Refining an antibody against a HypC-family chaperone

The starting design was an antibody Fv that sat across the N-terminus, strands and C-terminal helix of its target, a HypC/HybG/HupF family hydrogenase formation chaperone from the Patescibacteria group.

Target: MCVTFPGKIISKKGMTAVVESNGRKVEIKIDAVPDVKKEDWILVYGDLALKRMSKKEAEETIKILSND

Starting design: VH: QVQLVQSGAEVKKPGASVKVSCKASGYTFPYLLYSWVRQAPGQGIEWMGWIELDEGETNYAQKVQGRVTMTTDRSTSTAYMDLRSLRSDDTAVYYCARGWYFRVGPTLIANPMAVWGQGTTVTVSS VL: DVVMTQSPLSLPVTLGQPASISCRSSQSLVDKYGINALNWFQQRPGQSPRRLIYKASNRSSGVPDRFSGSGSGTDFTLKISRVEAEDVGFYYCMQDVQSPWTFGGGTKVEIK

The two are predicted to dock like this:
């Protein structure tokens, strides 16, 4: 299990979002990226969304982290 | 699979310099982080610093600050560590190790040293 | 500098039995996002180190599940559930919460 992994926003409620990350759906705090929308990619670190990612950046990062 | 191959062993006199290379094979990624450590004979591991690939930012241990320069060459996927003004207590095996990082504003969050080179023995003697 | 203290210094073990290595830091290793920046490395005789665990409890790819890391703050543990012959060597903890990054002094694991 990787503590740092790209995730895709599934739904958003206030400053929390449900994010699909590394094959799981997790609740993530989005205080640092409050403008994210459904289908946006973000970098997950613990229970936080740290920054937005492009789809290309997220896919490249997934390849790296999946091979560690 | 990623592999790091370092340059060969070196024997140097005090006052000389050494430049160790660390060539990566396999995938590349803009947010890679190369760390350099050393291990004196029969001793533990000492961190020397890191260089990150995207902007070339470095962070050096104070003990070697002023004598070390870390660089990268993207075209050859090679990291370098140049240690100057060598002393006998610089005798060690030098390792490069590669990880990755992410930035959040000015903060760098590392996932360090996931892959290691084979080591380069540097002997400094008169 | 963050001082990393490992215990025991030498750990003789019996094949098939559990082993436990402690790492204590002079300061909290929790970063500003609440994550413990503590890593474990194995160095087999004559080999380069390899990373076993990152962020206190996450196994690196290819590391057998008999290795596990736990702990938080200033106290961390690496456990080997059933020691195998290839587990002989030195084990080091390392913090990357602040510069300079610092390693523990190492723990030698050997078969009795």
């Amino acid at each position: 299990m990787c503590v740092t992994f790209p995730g895709k926003i599934i739904s958003k409620k206030g400053m929390t979002a449900v994010v699909e990350s590394n094959g799981r759906k997790v609740e993530i705090k989005i205080d640092a990226v409050p403008d994210v929308k459904k289908e946006d990619w973000i970098l997950v670190y613990g229970d936080l969304a740290l920054k937005r990612m492009s789809k290309k950046e997220a896919e490249e990062t997934i390849k790296i982290l999946s091979n560690d | 699979q990623v592999q790091l191959v370092q340059s060969g062993a070196e024997v140097k006199k005090p006052g000389a310099s050494v430049k160790v290379s660390c060539k990566a094979s396999g995938y590349t990624f803009p947010y890679l982080l190369y760390s350099w450590v050393r291990q004196a004979p029969g001793q533990g591991i000492e961190w020397m610093g890191w260089i990150e690939l995207d902007e070339g930012e470095t962070n050096y241990a104070q003990k070697v600050q002023g004598r070390v320069t870390m660089t990268t060459d993207r075209s050859t996927s090679t990291a370098y560590m140049d240690l100057r003004s060598l002393r006998s207590d610089d005798t060690a095996v030098y390792y490069c190790a590669r990880g990755w990082y992410f930035r959040v504003g000015p903060t760098l969050i590392a996932n360090p040293m996931a892959v290691w080179g084979q080591g380069t023995t540097v002997t400094v003697s008169s | 500098d963050v001082v990393m203290t490992q215990s025991p210094l030498s750990l003789p073990v019996t094949l098939g039995q559990p082993a436990s290595i402690s790492c204590r830091s002079s300061q909290s290793l929790v970063d500003k996002y609440g994550i413990n920046a503590l890593n474990w490395f194995q160095q087999r005789p004559g080999q380069s180190p390899r990373r076993l665990i990152y962020k206190a409890s996450n196994r690196s790819s290819g590391v057998p599940d008999r290795f596990s890391g736990s702990g938080s703050g200033t106290d961390f543990t690496l456990k080997i559930s059933r020691v195998e012959a290839e587990d002989v060597g030195f084990y080091y903890c390392m913090q990357d919460v602040q510069s300079p990054w610092t390693f523990g002094g190492g723990t030698k694991v050997e078969i009795k």

Numbering is sequential along each chain. Heavy-chain Y27, F29 and W100 leaned on the target's helix around I64, while heavy-chain F102, V104 and I109 covered its strand residues T4, L43, L50 and Y45. Light-chain D31, Y33 and I35 gathered around target Y45, and the CDR-L2 region met both ends of the target. All structures and binding changes here were computed, with none measured in the lab.

Round 1. Heavy-chain A114R + V115R was predicted to bind far tighter than the start and became the current lead. Both positions lie in CDR-H3, where alanine had only grazed the target's terminal D68 and valine had no steady contact. R114 formed a salt bridge and a backbone hydrogen bond with that aspartate, while R115 brushed it. Long, positive side chains plausibly suited this acidic chain end.

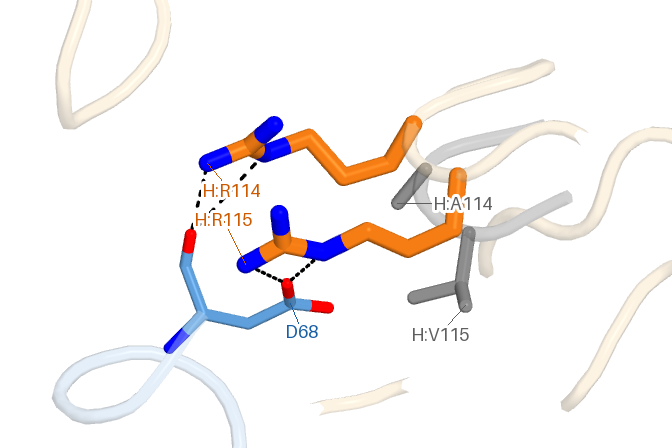
Heavy-chain A114R + V115R beside target D68, with old side chains gray, new ones orange and target residues blue. In every panel, a dashed line is a polar contact in that particular model; some don't hold up in repeat predictions, and the text doesn't count them.

Round 2. Heavy-chain F102H + light-chain Y33I seemed to hurt predicted binding badly and was dropped. F102 in CDR-H3 had rested on target T4, L43 and T61, and Y33 in CDR-L1 on target Y45, L48 and L50. The variant could not be placed reliably, so its contacts were unknown and neither swap could be singled out.

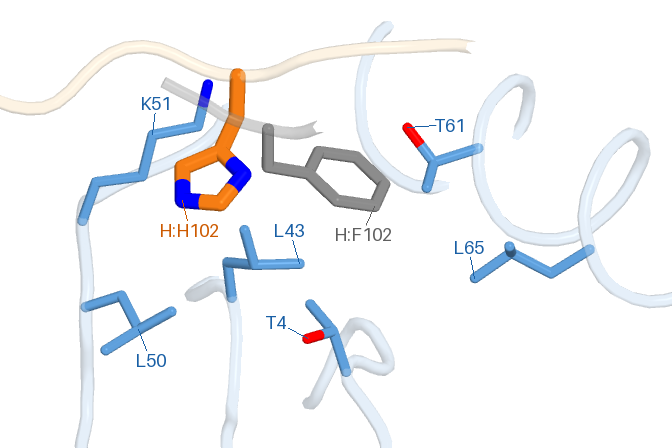
Heavy-chain F102H with target T4, L43, T61 and nearby residues.

Round 3. Heavy-chain W100Y + light-chain S61R made the binder more potent in the prediction and became the current lead. In CDR-H3, tyrosine kept tryptophan's contacts with target L65 and D68, added I64, and hydrogen-bonded to D68. In CDR-L2, arginine reached the backbone of target S66 and lay against D68, which serine had hardly touched. Either new hydrogen bond could have helped.

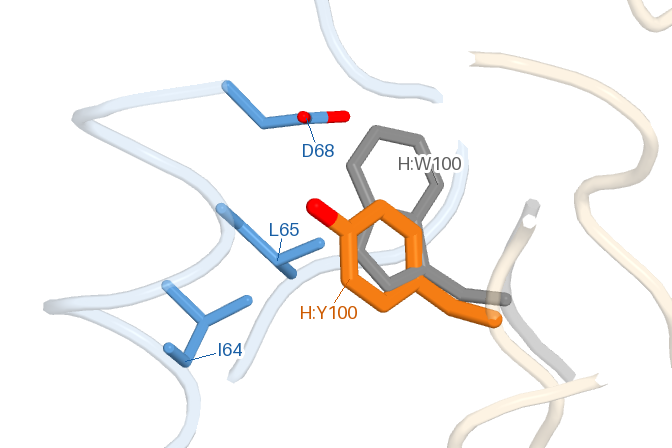
Heavy-chain W100Y with target I64, L65 and D68.

Round 4. For heavy-chain Y31W + light-chain Y33S, the predicted outcome was a large loss of affinity, and the lead stood. In CDR-H1, tryptophan kept the contact with target E57 and added T61. Serine at light-chain 33 still touched target Y45 but gave up L48 and L50. Uncovering those leucines was the likelier cost, though the swaps were not separated.

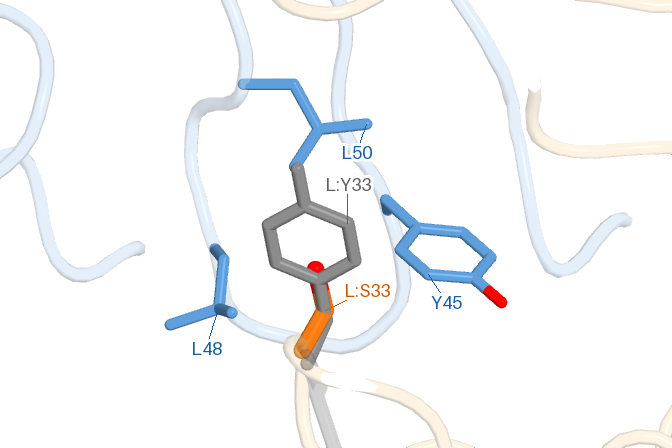
Light-chain Y33S with target Y45, L48 and L50.

Round 5. With heavy-chain Y100R + light-chain N58M, computed binding was far lower, and both were discarded. Arginine lost the tyrosine's hold on target I64, L65 and D68, while methionine in CDR-L2 lost even asparagine's faint touch on target M1 and V3. The binder shifted, shedding contacts with target T61 and Y45. Positive charge near D68 was apparently not enough by itself.

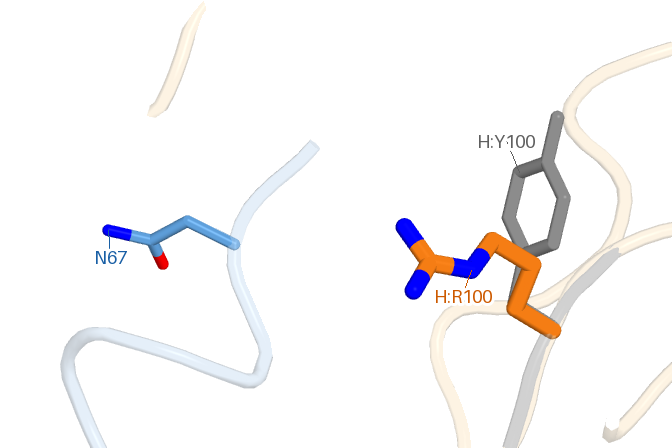
Heavy-chain Y100R near target N67, with the old binder laid onto the new pose.

Round 6. The heavy-chain Y27P + F102K variant was expected to keep roughly the affinity of the current lead, which stayed. Proline in CDR-H1 abandoned target I64. Lysine left target T4 but retained L43 and T61, hydrogen-bonding to T61 and forming a salt bridge with E57. Its long hydrocarbon stem and charged tip may together have made up for the ring.

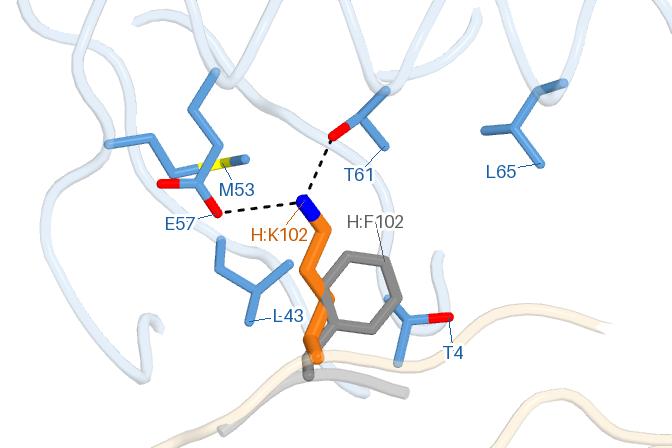
Heavy-chain F102K with target T4, L43, E57, T61 and nearby residues.

Round 7. Heavy-chain Y31M + N111D was predicted to bind tighter and took the lead. Where tyrosine had touched target E57, flexible methionine settled on the helix at T61, I64 and L65, a plausible match for that largely nonpolar face. Position 111 in CDR-H3 had no steady contact either way. Nearby, heavy-chain Y27 left target I64, and heavy-chain F102 traded target T61 for L65.

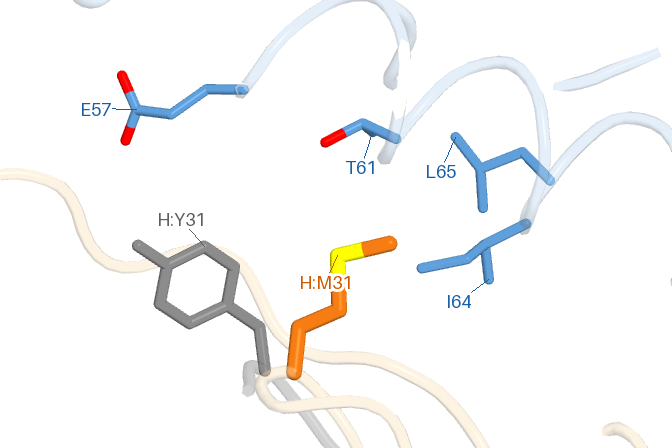
Heavy-chain Y31M with target E57, T61, I64 and L65.

Round 8. Heavy-chain M31Y + R115V seemed to hurt modelled binding, so neither reversion was kept. Tyrosine left the target's T61, I64 and L65 to hydrogen-bond with E57. Valine could not maintain the salt bridge that R115 had by then formed with target D68. The new hydrogen bond apparently did not repay these combined losses.

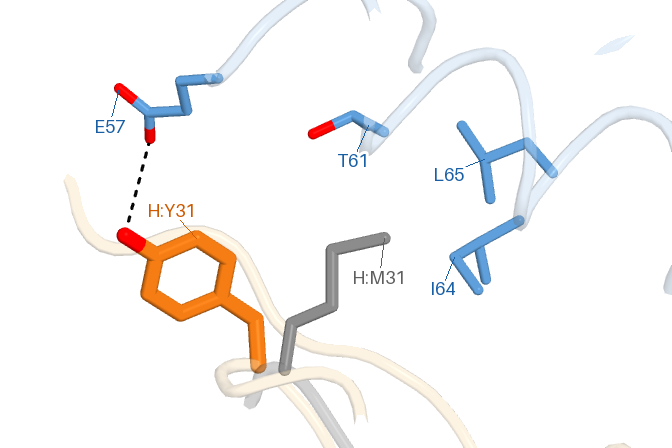
Heavy-chain M31Y with target E57, T61, I64 and L65.

Round 9. Heavy-chain P106D + light-chain Y54L left the binder about equally potent in the prediction, and the lead was unchanged. Position 106 in CDR-H3 had no steady target contact before or after. Leucine at light-chain 54, a framework position, still lay against target V3 but lacked tyrosine's hydrogen bonds to the M1 and V3 backbone, suggesting those bonds were dispensable.

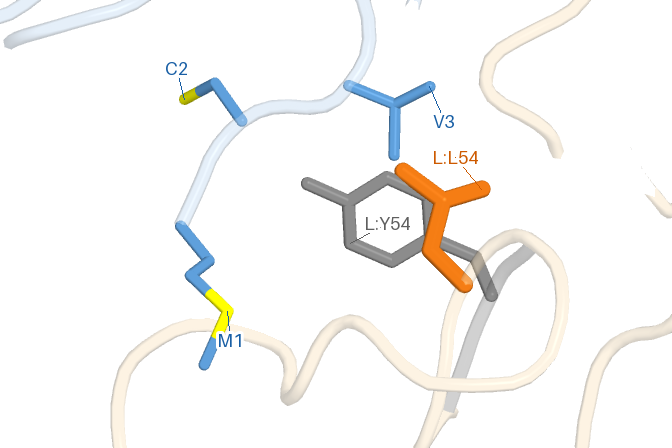
Light-chain Y54L with target M1, C2 and V3.

Round 10. For heavy-chain L53N + light-chain Y54L, the predicted outcome was a gain of affinity, making this the current lead. Leucine again kept target V3 without the backbone hydrogen bonds. Position 53 in CDR-H2 had no steady contact in either form, and heavy-chain M31 slipped off target L65. The contacts did not explain the gain.

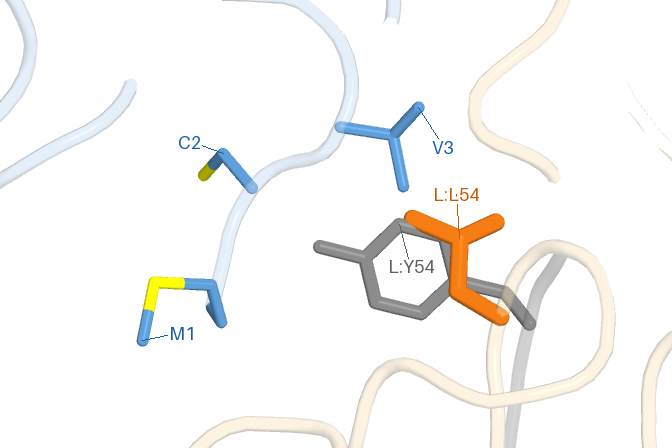
Light-chain Y54L beside target M1, C2 and V3.

Round 11. With light-chain I35F + N58D, computed binding was lower, and the pair was set aside. Phenylalanine in CDR-L1 extended isoleucine's contact with target Y45 to G46 and L48, while aspartate touched target V3 just as asparagine had. The added bulk or negative charge may have fitted poorly, but the contacts showed no clear cause.

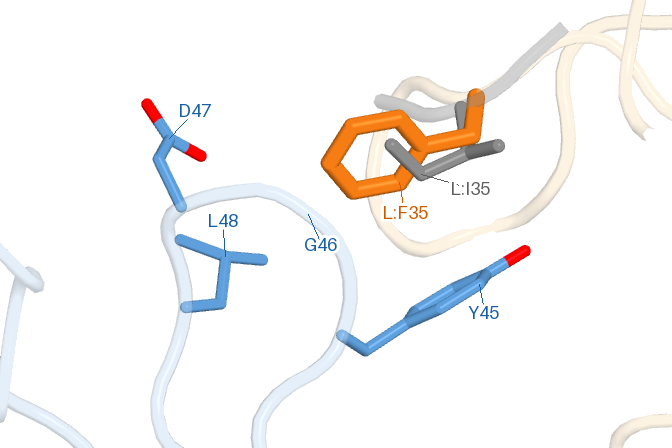
Light-chain I35F with target Y45, G46, D47 and L48.

Round 12. The heavy-chain F102S + R114E variant was expected to lose much affinity and was dropped. Serine hydrogen-bonded to target T4 but could not reach L43 or L65. Glutamate lost arginine's hydrogen bonds to the backbone of target L65 and D68, and heavy-chain R115 also lost its salt bridge. Reduced packing and repulsion from the acidic tail were both plausible causes.

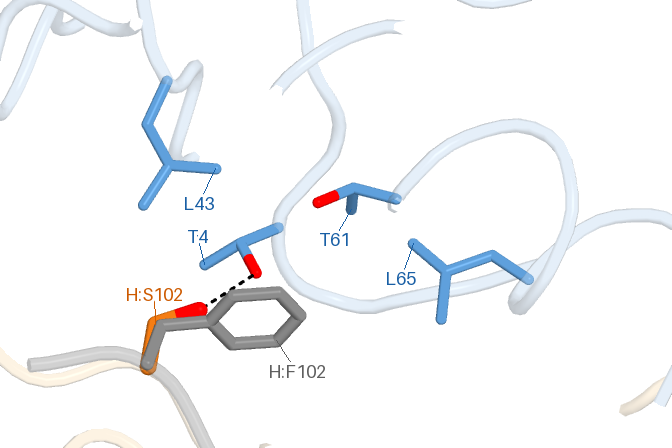
Heavy-chain F102S with target T4, L43, T61 and L65.

Round 13. Heavy-chain Y100M + light-chain K55Y was predicted to bind far weaker, leaving the lead in place. Methionine preserved contact with target I64 and L65 but lost D68, hydrogen bond included. In CDR-L2, tyrosine kept lysine's contact with target V3, added Y45 and hydrogen-bonded to T4. Those additions apparently could not offset losing the tail contact, the lysine's charge, or both.

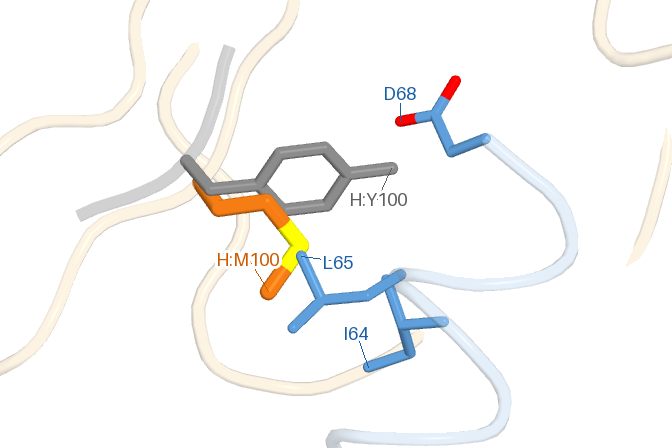
Heavy-chain Y100M with target I64, L65 and D68.

Round 14. Heavy-chain R98I + F102Y seemed to hurt predicted binding severely and was not kept. Isoleucine in CDR-H3 removed a salt bridge to target D68, although heavy-chain R114 picked one up. Tyrosine held target T4 and L43 but not L65, and neighboring binder residues lost target T61 and I64. The grip on both helix and tail may have loosened.

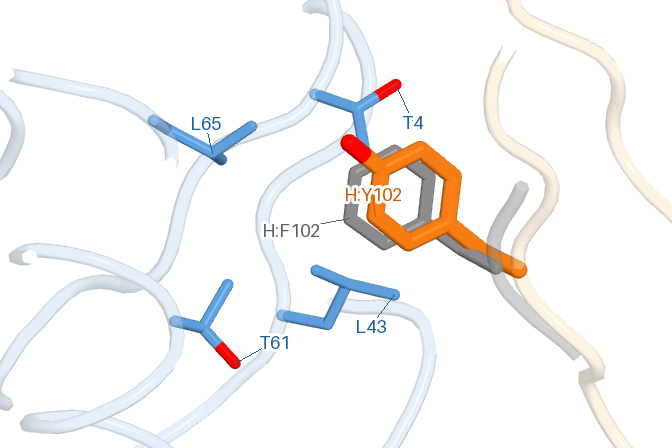
Heavy-chain F102Y with target T4, L43, T61 and L65.

Round 15. Heavy-chain M31N + light-chain I35W made the binder much less potent in the prediction and was discarded. Short, polar asparagine lost methionine's contacts with target T61 and I64. Tryptophan spread from target Y45 to V3 and G46, while light-chain D31 stopped packing against Y45. Both an uncovered helix and crowding around Y45 could have contributed.

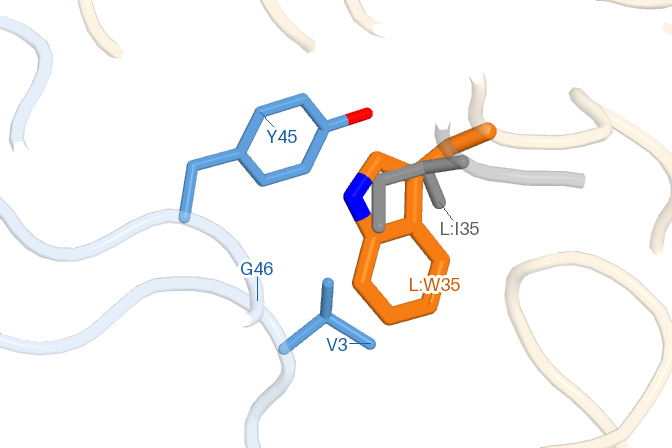
Light-chain I35W with target V3, Y45 and G46.

Round 16. For heavy-chain I109L + light-chain R61K, the predicted outcome was little change in affinity, so the lead remained. Leucine in CDR-H3 touched target Y45 as isoleucine had. Lysine lost the hydrogen bond to the backbone of target S66, only skimming S66 and D68, while heavy-chain R114 gained a salt bridge to D68. These conservative swaps appeared tolerable together.

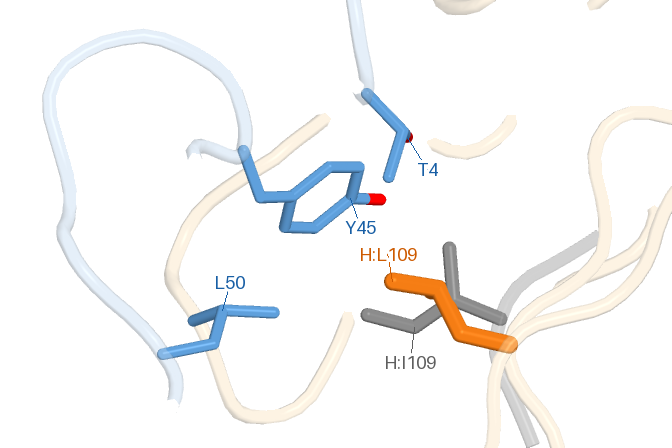
Heavy-chain I109L with target T4, Y45 and L50.

The best design overall came from round 10, with a confidently modelled interface and far stronger predicted binding than the start. It carried heavy-chain Y31M + L53N + W100Y + N111D + A114R + V115R and light-chain Y54L + S61R.

Final design: VH: QVQLVQSGAEVKKPGASVKVSCKASGYTFPMLLYSWVRQAPGQGIEWMGWIENDEGETNYAQKVQGRVTMTTDRSTSTAYMDLRSLRSDDTAVYYCARGYYFRVGPTLIADPMRRWGQGTTVTVSS VL: DVVMTQSPLSLPVTLGQPASISCRSSQSLVDKYGINALNWFQQRPGQSPRRLILKASNRSRGVPDRFSGSGSGTDFTLKISRVEAEDVGFYYCMQDVQSPWTFGGGTKVEIK

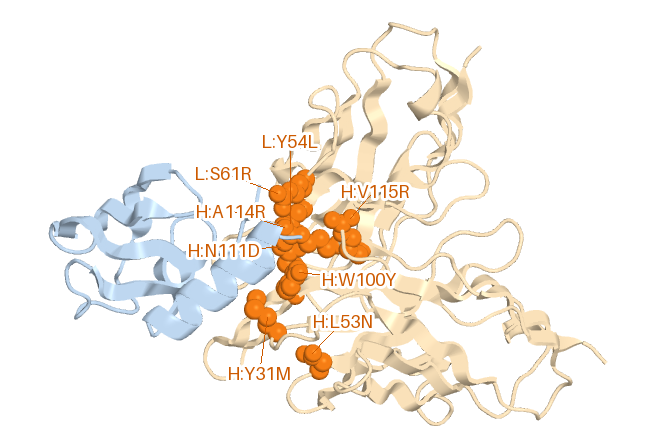
The whole final complex, with the target pale blue, the binder pale orange and side chains that differ from the start as orange spheres.

Because swaps came in pairs, single-position preferences remain inferences. The predictions favored surrounding the target's acidic D68 with arginines at heavy-chain 98, 114 and 115, plus a heavy-chain Y100 that both packed on the helix and hydrogen-bonded to the tail. On the target's T61 and I64 they favored flexible, nonpolar methionine at heavy-chain 31. Over target T4, L43 and L65 they favored phenylalanine at heavy-chain 102, where lysine reaching target E57 was the only tolerated alternative tried. Around target Y45, L48 and L50, they favored the ring of light-chain Y33, flanked by moderately sized aliphatic residues at light-chain 35 and heavy-chain 109.

The predictions argued against removing or reversing the heavy-chain charges near target D68, replacing heavy-chain Y100 with arginine or methionine, shrinking heavy-chain 102 or light-chain 33, and putting bulky rings at light-chain 35.